The target was a T9SS type A sorting domain-containing protein from Ignavibacteria, possibly a single domain of it. Its site consisted of beta strands and nearby loops, mixing hydrophobic side chains with several lysines.

Target sequence: MNFRYITDTLLIAQQIFVQGETNIINEVKGSTEIYSYSLSQNYPNPFNSSTTINFSVHKESDVNLSIYNLLGELISTLVNEQKKPGHYEYEFNASDLSSGIYLYSIKAGSFMKIKKMVLLR

Starting antibody Fv: VH: EVQLVESGGGLVQPGGSLRLSCAASGFKLGVLYIHWVRQAPGKGLEWVASINPTYGATSYADSVKGRFTISADTSKNTAYLQMNSLRAEDTAVYYCARQHVDPNSEDVYASLGYWGQGTLVTVSS VL: DIQMTQSPSSLSASVGDRVTITCRASQSVDDDELAWYQQKPGKAPKLLIYSASSLQSGVPSRFSGSRSGTDFTLTISSLQPEDFATYYCQQGDDDGVLTFGQGTKVELK

Predicted complex (target, then binder):
């Protein structure tokens, strides 16, 4: 049984306990979810005028999420603030930008990741 | 037109210091890692150090920790390798290299797509 | 620490031969962590293959990369005189830490 695997299993075991049968079968959603650090591929990609970037934070961290062109110039900063553990979604609006390849980069505590997105107008 | 040009190599005595420079052109130092890779005469490639110029995050090979410091000055578009307490085994050609970005992939890779010409460091009495 | 063990250390081959070089990782690594380089005497290394099997722009199609478990393979399908060089594999991670294999020298007869 695979479901976020070990950590979710602990929560499920607590719920089964009440019914007099010990199995790791049920699932409880909420405050017991464990988040990892991640940066997802933007969607849509390619995109026309706007795209959505998702990331996750494992521990409370200072987070920077910024967009660059291939020349390394900063285009926009979407996030520059402290974030609690969780999943986050931000829209990037590129209405004033030329078609091309752009990089988006996250730093969340010690976690760093860079990905590429394609603007097609 | 992405170019990396190393400089600052030369002859130095054991225990001495040198500072290598890596001048970048055709792009701005930013979120892509800059690496130093060295090659002793007749030997293979050895990774030395890396920096993310935007975030200042650095990593070092065990063989140079505590003796070498990588840095970047984005206003001069130049990365540096400060080498202290030099030893004979530090004798090598030192290359500067940049992280590869593939126009046909969604990812940015740890591979090194651009390399400088190298600068020779000789540590000898 | 990941160690990259490359074999053979050297080989001699004739023009037209199929050449295979293997790089073994000491633990599991992702395809996107593995690259291959060519280095000719007196020159900087040149990226050939990234992400285990993706061919860098401008590299002849006779070069290819593949994976089987922890073994990564560089193949030259028909060796040419200009392919005399030393070849290196390289693993790298998200923290900017890299490891090179020891190299394989390919000599033409």
């Amino acid at each position: 049984m695979n479901f976020r695997y070990i950590t979710d299993t602990l929560l499920i075991a607590q719920q089964i306990f009440v019914q007099g049968e010990t199995n790791i079968i049920n699932e409880v959603k909420g405050s017991t979810e464990i988040y990892s650090y991640s940066l997802s591929q933007n969607y849509p990609n390619p995109f026309n005028s706007s795209t959505t970037i998702n990331f996750s934070v494992h521990k409370e961290s200072d987070v920077n999420l910024s967009i660059y062109n291939l020349l390394g110039e900063l285009i926009s900063t979407l996030v520059n603030e402290q974030k609690k553990p969780g999943h986050y979604e931000y829209e990037f609006n590129a209405s004033d930008l030329s078609s091309g390849i752009y990089l988006y980069s996250i730093k969340a505590g010690s976690f760093m990741k860079i990905k590429k997105m394609v603007l097609l107008r | 037109e992405v170019q990396l040009v190393e400089s600052g190599g030369g002859l130095v005595q054991p225990g001495g210091s040198l500072r290598l420079s890596c001048a970048a052109s055709g792009f701005k130092l930013g979120v892509l890692y800059i690496h130093w890779v060295r090659q002793a005469p007749g030997k293979g490639l050895e990774w030395v150090a890396s920096i993310n110029p935007t975030y200042g995050a650095t990593s070092y090979a065990d063989s140079v920790k505590g003796r070498f410091t990588i840095s970047a000055d984005t206003s001069k578009n130049t990365a540096y390798l400060q080498m202290n307490s030099l030893r004979a085994e530090d004798t090598a050609v030192y290359y500067c290299a940049r992280q590869h970005v593939d126009p046909n992939s969604e990812d940015v890779y740890a591979s090194l797509g651009y390399w400088g010409q190298g600068t020779l460091v000789t540590v000898s009495s | 620490d990941i160690q990259m063990t490359q074999s053979p250390s050297s080989l001699s081959a004739s023009v037209g031969d199929r050449v295979t070089i293997t790089c073994r990782a000491s633990q599991s690594v992702d395809d996107d962590e593995l690259a291959w380089y060519q280095q000719k005497p007196g020159k900087a290394p040149k990226l050939l293959i990234y992400s285990a099997s993706s061919l860098q722009s401008g590299v002849p199609s006779r070069f290819s990369g593949s994976r089987s478990g922890t073994d990564f393979t560089l193949t030259i399908s028909s060796l040419q005189p200009e392919d005399f060089a030393t070849y290196y594999c390289q693993q790298g991670d998200d923290d900017g830490v890299l490891t090179f294999g020891q190299g394989t020298k390919v000599e033409l007869k």

Antibody residues are marked HC (heavy chain) or LC (light chain) and numbered sequentially along each chain. All structures and effects on binding came from computation, and none was measured. Each mutant was built from and compared with the template, the best design up to that point.

## Mutant 1: HC Val31Tyr, Tyr55Lys, Glu106His

Together, HC Val31Tyr, Tyr55Lys and Glu106His were predicted to impair binding severely. In the template, the valine packed against target Tyr68, Ser105 and Ile114. The tyrosine hydrogen-bonded to target Ser105 and lay against Ile106, Lys107 and Met112, while the glutamate paired backbones with target Lys116. The mutant could not be placed reliably, and no single substitution could be blamed.

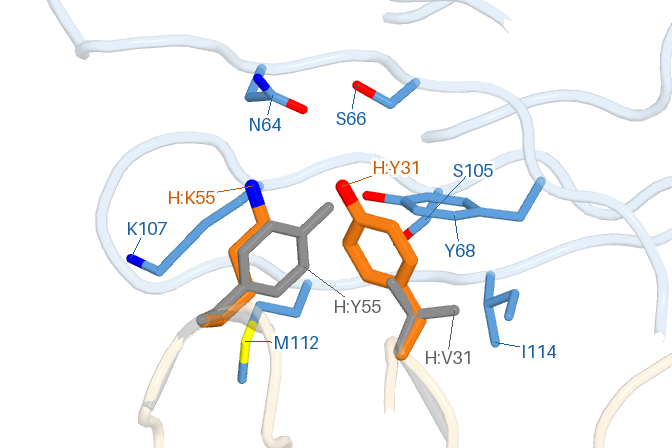
HC Val31Tyr and Tyr55Lys are overlaid on the template's pose near target Tyr68, Ser105, Met112 and Ile114, with old side chains gray, new ones orange and target residues blue. Dashes in these pictures mark polar contacts in a single prediction; a bond that most other predictions lack is treated as absent in the text.

## Mutant 2: HC Thr54Gln

HC Thr54Gln was predicted to be very harmful. The CDR-H2 threonine only grazed target Tyr68, yet glutamine left no dependable model of the complex. The longer side chain may have lacked room.

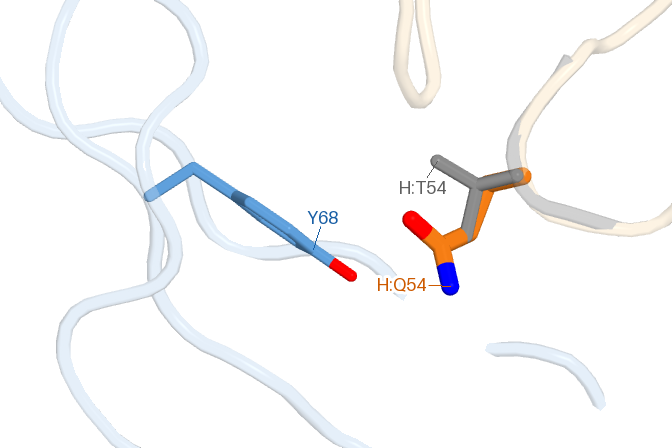
HC Thr54Gln is overlaid on the template's pose beside target Tyr68.

## Mutant 3: HC Tyr33Trp

HC Tyr33Trp, in CDR-H1, was predicted to improve binding greatly, and this mutant became the template. Tyrosine had scarcely reached target Met112, whereas tryptophan packed against it. The broader ring probably suited the flexible, hydrophobic methionine, outweighing a lost contact between HC Tyr55 and target Ile106.

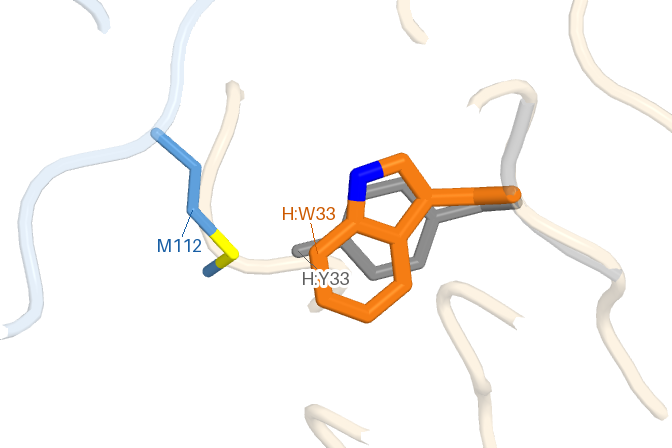
HC Tyr33Trp is shown with target Met112.

## Mutant 4: HC Ser105Pro

HC Ser105Pro was predicted to be harmless but offered no gain, so serine stayed. Both residues hydrogen-bonded to target Lys116 through the CDR-H3 backbone, suggesting that the serine hydroxyl was dispensable.

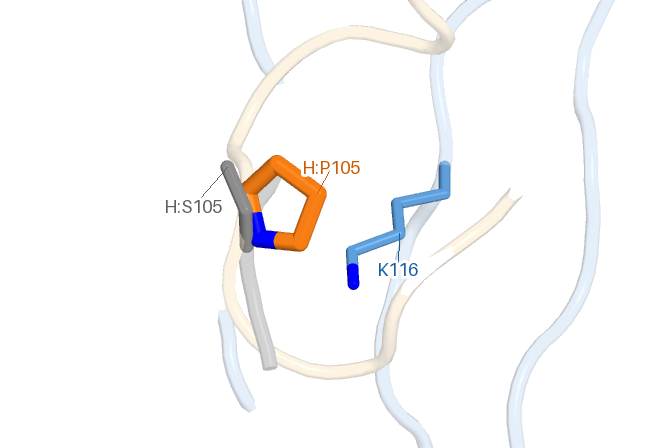
HC Ser105Pro is shown with target Lys116.

## Mutant 5: LC Ser54Tyr

Predicted to be helpful, LC Ser54Tyr entered the template. Neither residue at this CDR-L2 position made a lasting contact with the target, so the contacts did not explain the gain.

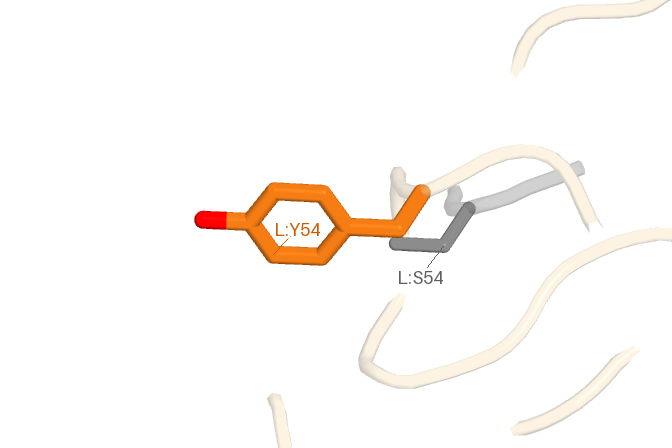
LC Ser54Tyr is shown with no target residue near enough to draw.

## Mutant 6: LC Asp94Glu

LC Asp94Glu was predicted to be roughly neutral and was not kept. The CDR-L3 aspartate packed against target Lys113 and formed a salt bridge with it, while glutamate merely brushed that lysine and Met112. Perhaps a nearby negative charge was enough.

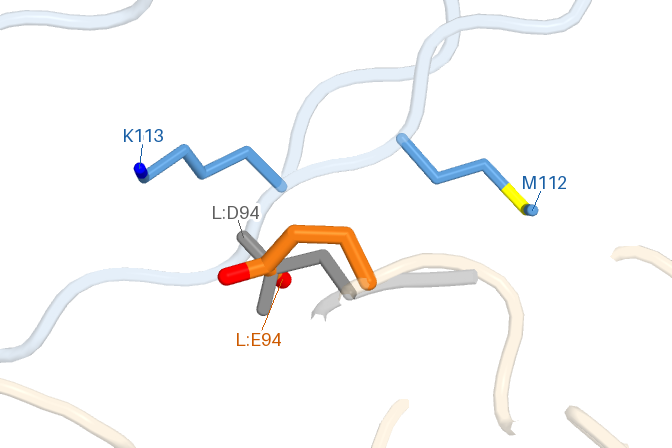
LC Asp94Glu is shown with target Met112 and Lys113.

## Mutant 7: HC Lys28Thr

HC Lys28Thr was predicted to impair binding. This CDR-H1 position kept its backbone pairing with target Leu71 and its packing against Gly72, and threonine even added a hydrogen bond to the Leu71 backbone. The contacts therefore left the decline unexplained.

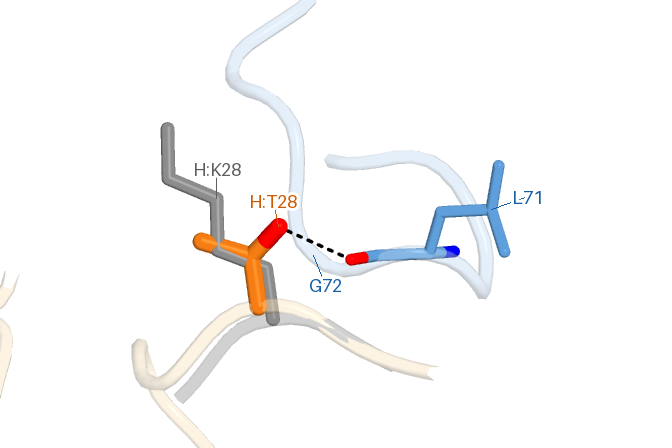
HC Lys28Thr is shown with target Leu71 and Gly72.

## Mutant 8: HC Thr54Leu

For HC Thr54Leu, the predicted effect was very harmful. Leucine turned a glancing contact with target Tyr68 into packing, and HC Val101 reached target Leu70, but HC Val31 lost target Ser105. As with glutamine, a larger residue here may have disturbed the surrounding fit.

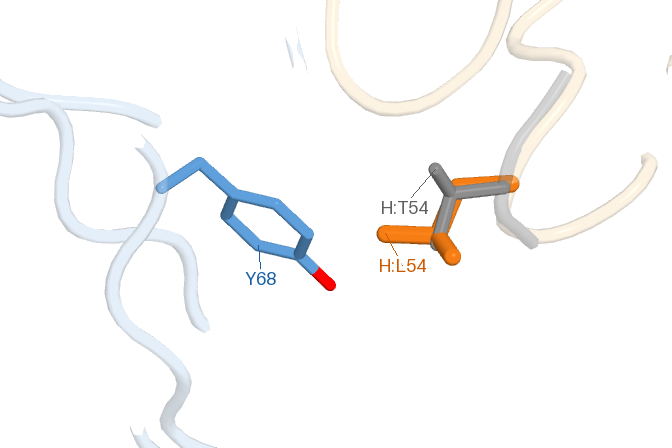
HC Thr54Leu is shown with target Tyr68.

## Mutant 9: HC Trp33Asp, Asn52Ala, Pro103Glu

Combining HC Trp33Asp, Asn52Ala and Pro103Glu was predicted to impair binding greatly, and no trustworthy complex emerged. The asparagine had made no stable contact, and the proline only skimmed target Ile101 and Lys116. Replacing the ring on target Met112 with a small acid was a plausible cause, though it was not tested alone.

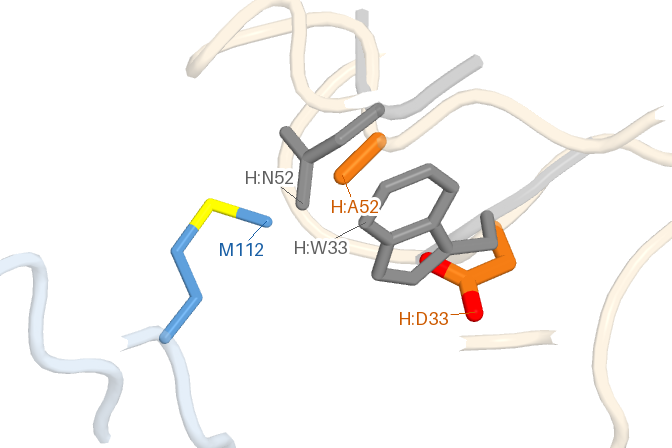
HC Trp33Asp and Asn52Ala are shown with target Met112.

## Mutant 10: HC Val31Asn

HC Val31Asn was predicted to be highly harmful. Valine had nestled against target Tyr68, Ser105 and Ile114, whereas the mutant had no convincing bound arrangement. A polar amide is costly to remove from water and probably suited this largely hydrophobic patch poorly.

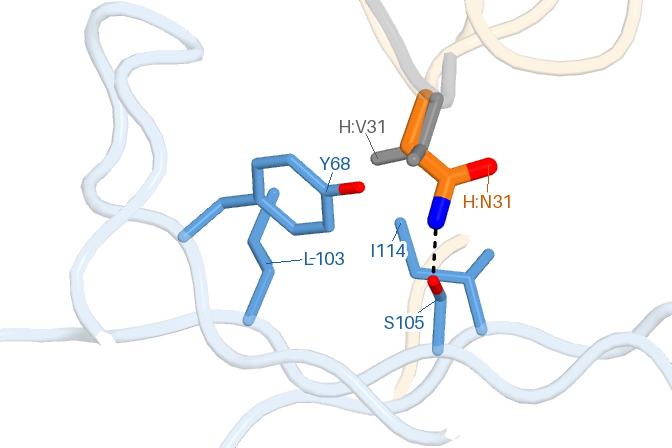
HC Val31Asn is shown with target Tyr68, Leu103, Ser105 and Ile114.

## Mutant 11: HC Lys28Thr, Pro103Glu, Glu106Asn

Together, HC Lys28Thr, Pro103Glu and Glu106Asn were predicted to improve binding, and all three entered the template. Where proline had made only light contact, HC Glu103 packed against target Ile101 and hydrogen-bonded through its backbone to Lys116. HC Thr28 kept the backbone bond to target Leu71 but lost the packing on Gly72, and HC Asn106 just grazed target Lys116.

Nearby, HC Val101 gained packing on target Leu70, while HC Asp107 gained packing on target Lys115 and a bond to the Lys116 backbone. Since HC Lys28Thr alone had been unfavorable, a better-seated CDR-H3 seemed the likely explanation, though neither of its substitutions was isolated.

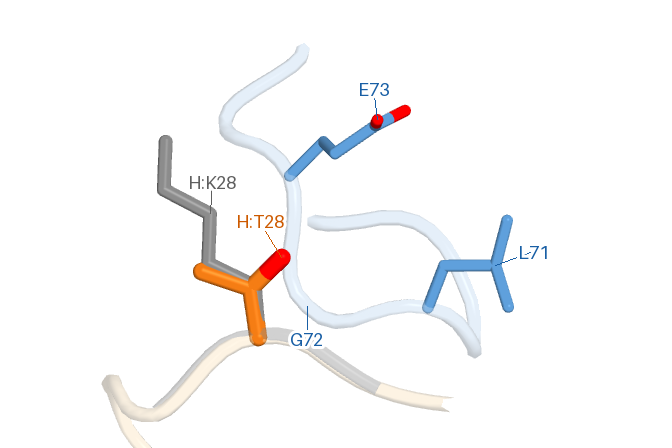
HC Lys28Thr is shown with target Leu71, Gly72 and Glu73.

## Mutant 12: HC Ser105Lys

HC Ser105Lys was predicted to impair binding sharply. Its backbone bond to target Lys116 survived, and HC Asn106 gained contacts with target Gln41, Asn45 and Lys116. However, HC Glu103 lost its packing on target Ile101, and HC Asp107 lost its newly acquired contacts. Because proline had been tolerated here, the trouble may have been a long, positive side chain beside the target's lysines.

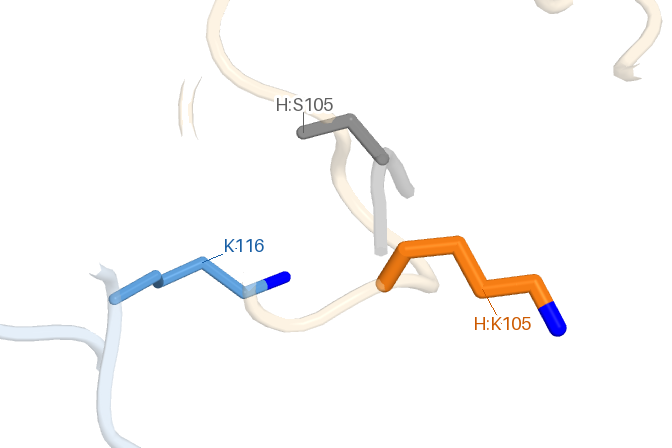
HC Ser105Lys is shown with target Lys116, the template overlaid on the mutant's pose.

## Mutant 13: HC Gly26Leu, Trp33Tyr, Asp107Tyr

The combination of HC Gly26Leu, Trp33Tyr and Asp107Tyr was predicted to be very harmful, leaving the antibody's placement uncertain. The glycine had only brushed target Leu71, but the tryptophan had packed on target Met112 and the aspartate had formed a salt bridge with target Lys115. Either loss could have contributed.

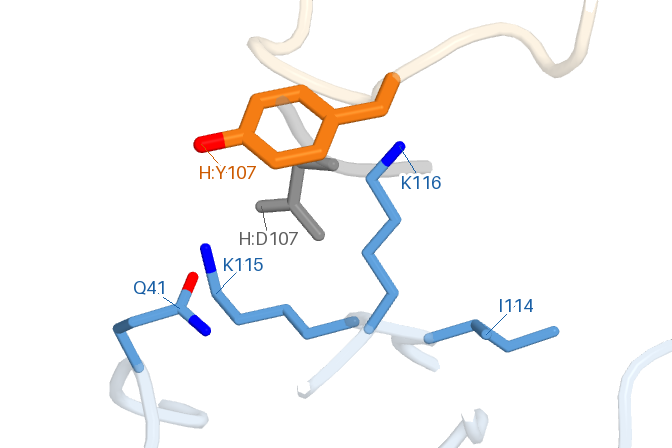
HC Asp107Tyr is shown with target Gln41, Ile114, Lys115 and Lys116.

## Mutant 14: HC Thr28Lys, HC Glu103Pro, LC Leu34Phe

HC Thr28Lys and Glu103Pro with LC Leu34Phe were predicted to impair binding. The restored lysine packed against target Gly72 and Glu73, and neither LC residue engaged the target steadily. Proline gave up the packing on target Ile101 and the bond to Lys116. HC Val101 also lost target Leu70, and HC Asp107 its salt bridge. These CDR-H3 losses may have outweighed new hydrogen bonds from HC Asn106.

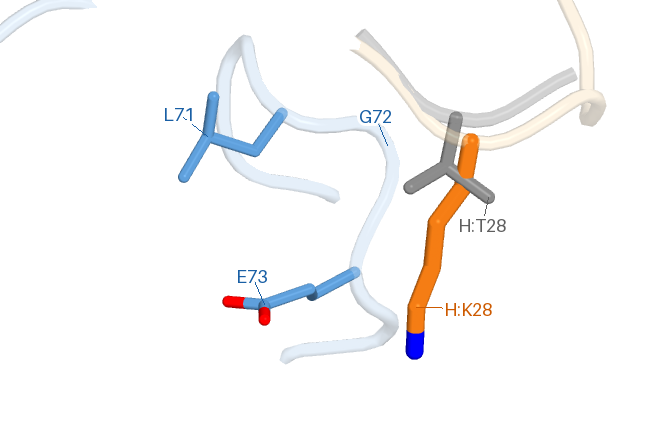
HC Thr28Lys is shown with target Leu71, Gly72 and Glu73.

## Mutant 15: HC Asp107Ser

HC Asp107Ser was predicted to be severely harmful. Aspartate had packed against target Lys115, paired with its charge and hydrogen-bonded to the Lys116 backbone. Serine, shorter and neutral, kept none of this, suggesting that the carboxylate was an anchor.

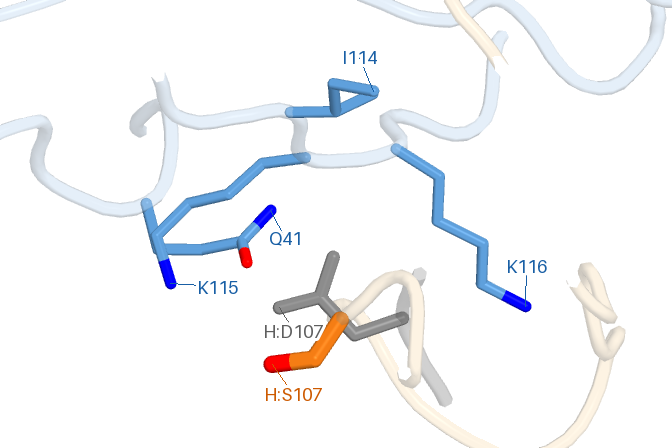
HC Asp107Ser is shown with target Gln41, Ile114, Lys115 and Lys116.

## Mutant 16: HC Val108Ser

With HC Val108Ser, binding was predicted to be impaired. Valine had rested against target Ile114 and Lys115, while serine made no persistent contact, and HC Asp107 lost its bond to the target Lys116 backbone. The branched hydrophobic side chain probably both covered the strand and steadied its neighbor.

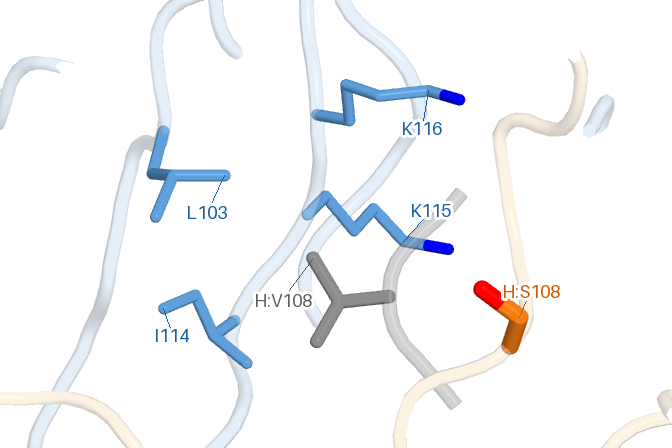
HC Val108Ser is shown with target Leu103, Ile114, Lys115 and Lys116.

## The resulting design

Mutant 11 was the best overall, with predicted binding greatly improved over the start and a confidently modelled interface. It carried HC Lys28Thr, Tyr33Trp, Pro103Glu and Glu106Asn, plus LC Ser54Tyr.

Final sequence: VH: EVQLVESGGGLVQPGGSLRLSCAASGFTLGVLWIHWVRQAPGKGLEWVASINPTYGATSYADSVKGRFTISADTSKNTAYLQMNSLRAEDTAVYYCARQHVDENSNDVYASLGYWGQGTLVTVSS VL: DIQMTQSPSSLSASVGDRVTITCRASQSVDDDELAWYQQKPGKAPKLLIYSASYLQSGVPSRFSGSRSGTDFTLTISSLQPEDFATYYCQQGDDDGVLTFGQGTKVELK

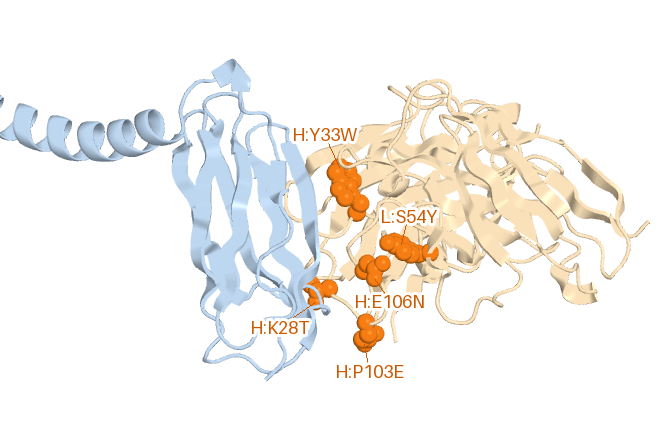
The final complex is shown with the target pale blue, the antibody pale orange and the substituted side chains as orange spheres.

The predictions favored hydrophobic packing on the target's strands: tryptophan at HC 33 against Met112, a compact valine at HC 31 against Tyr68 and Ile114, and another at HC 108 against Ile114 and Lys115. HC Tyr55 also packed and hydrogen-bonded there, though it was never changed alone. Toward the target's lysines, they favored acidic side chains and backbone hydrogen bonds, above all HC Asp107 at Lys115, with the CDR-H3 backbone holding Lys116 and either acid at LC 94 near Lys113. HC Glu103 was favored only in combination, and LC Tyr54 for no evident structural reason.

The predictions argued against larger residues at HC 54, polar replacements for the two valines, lysine at HC 105 and removal of the carboxylate at HC 107.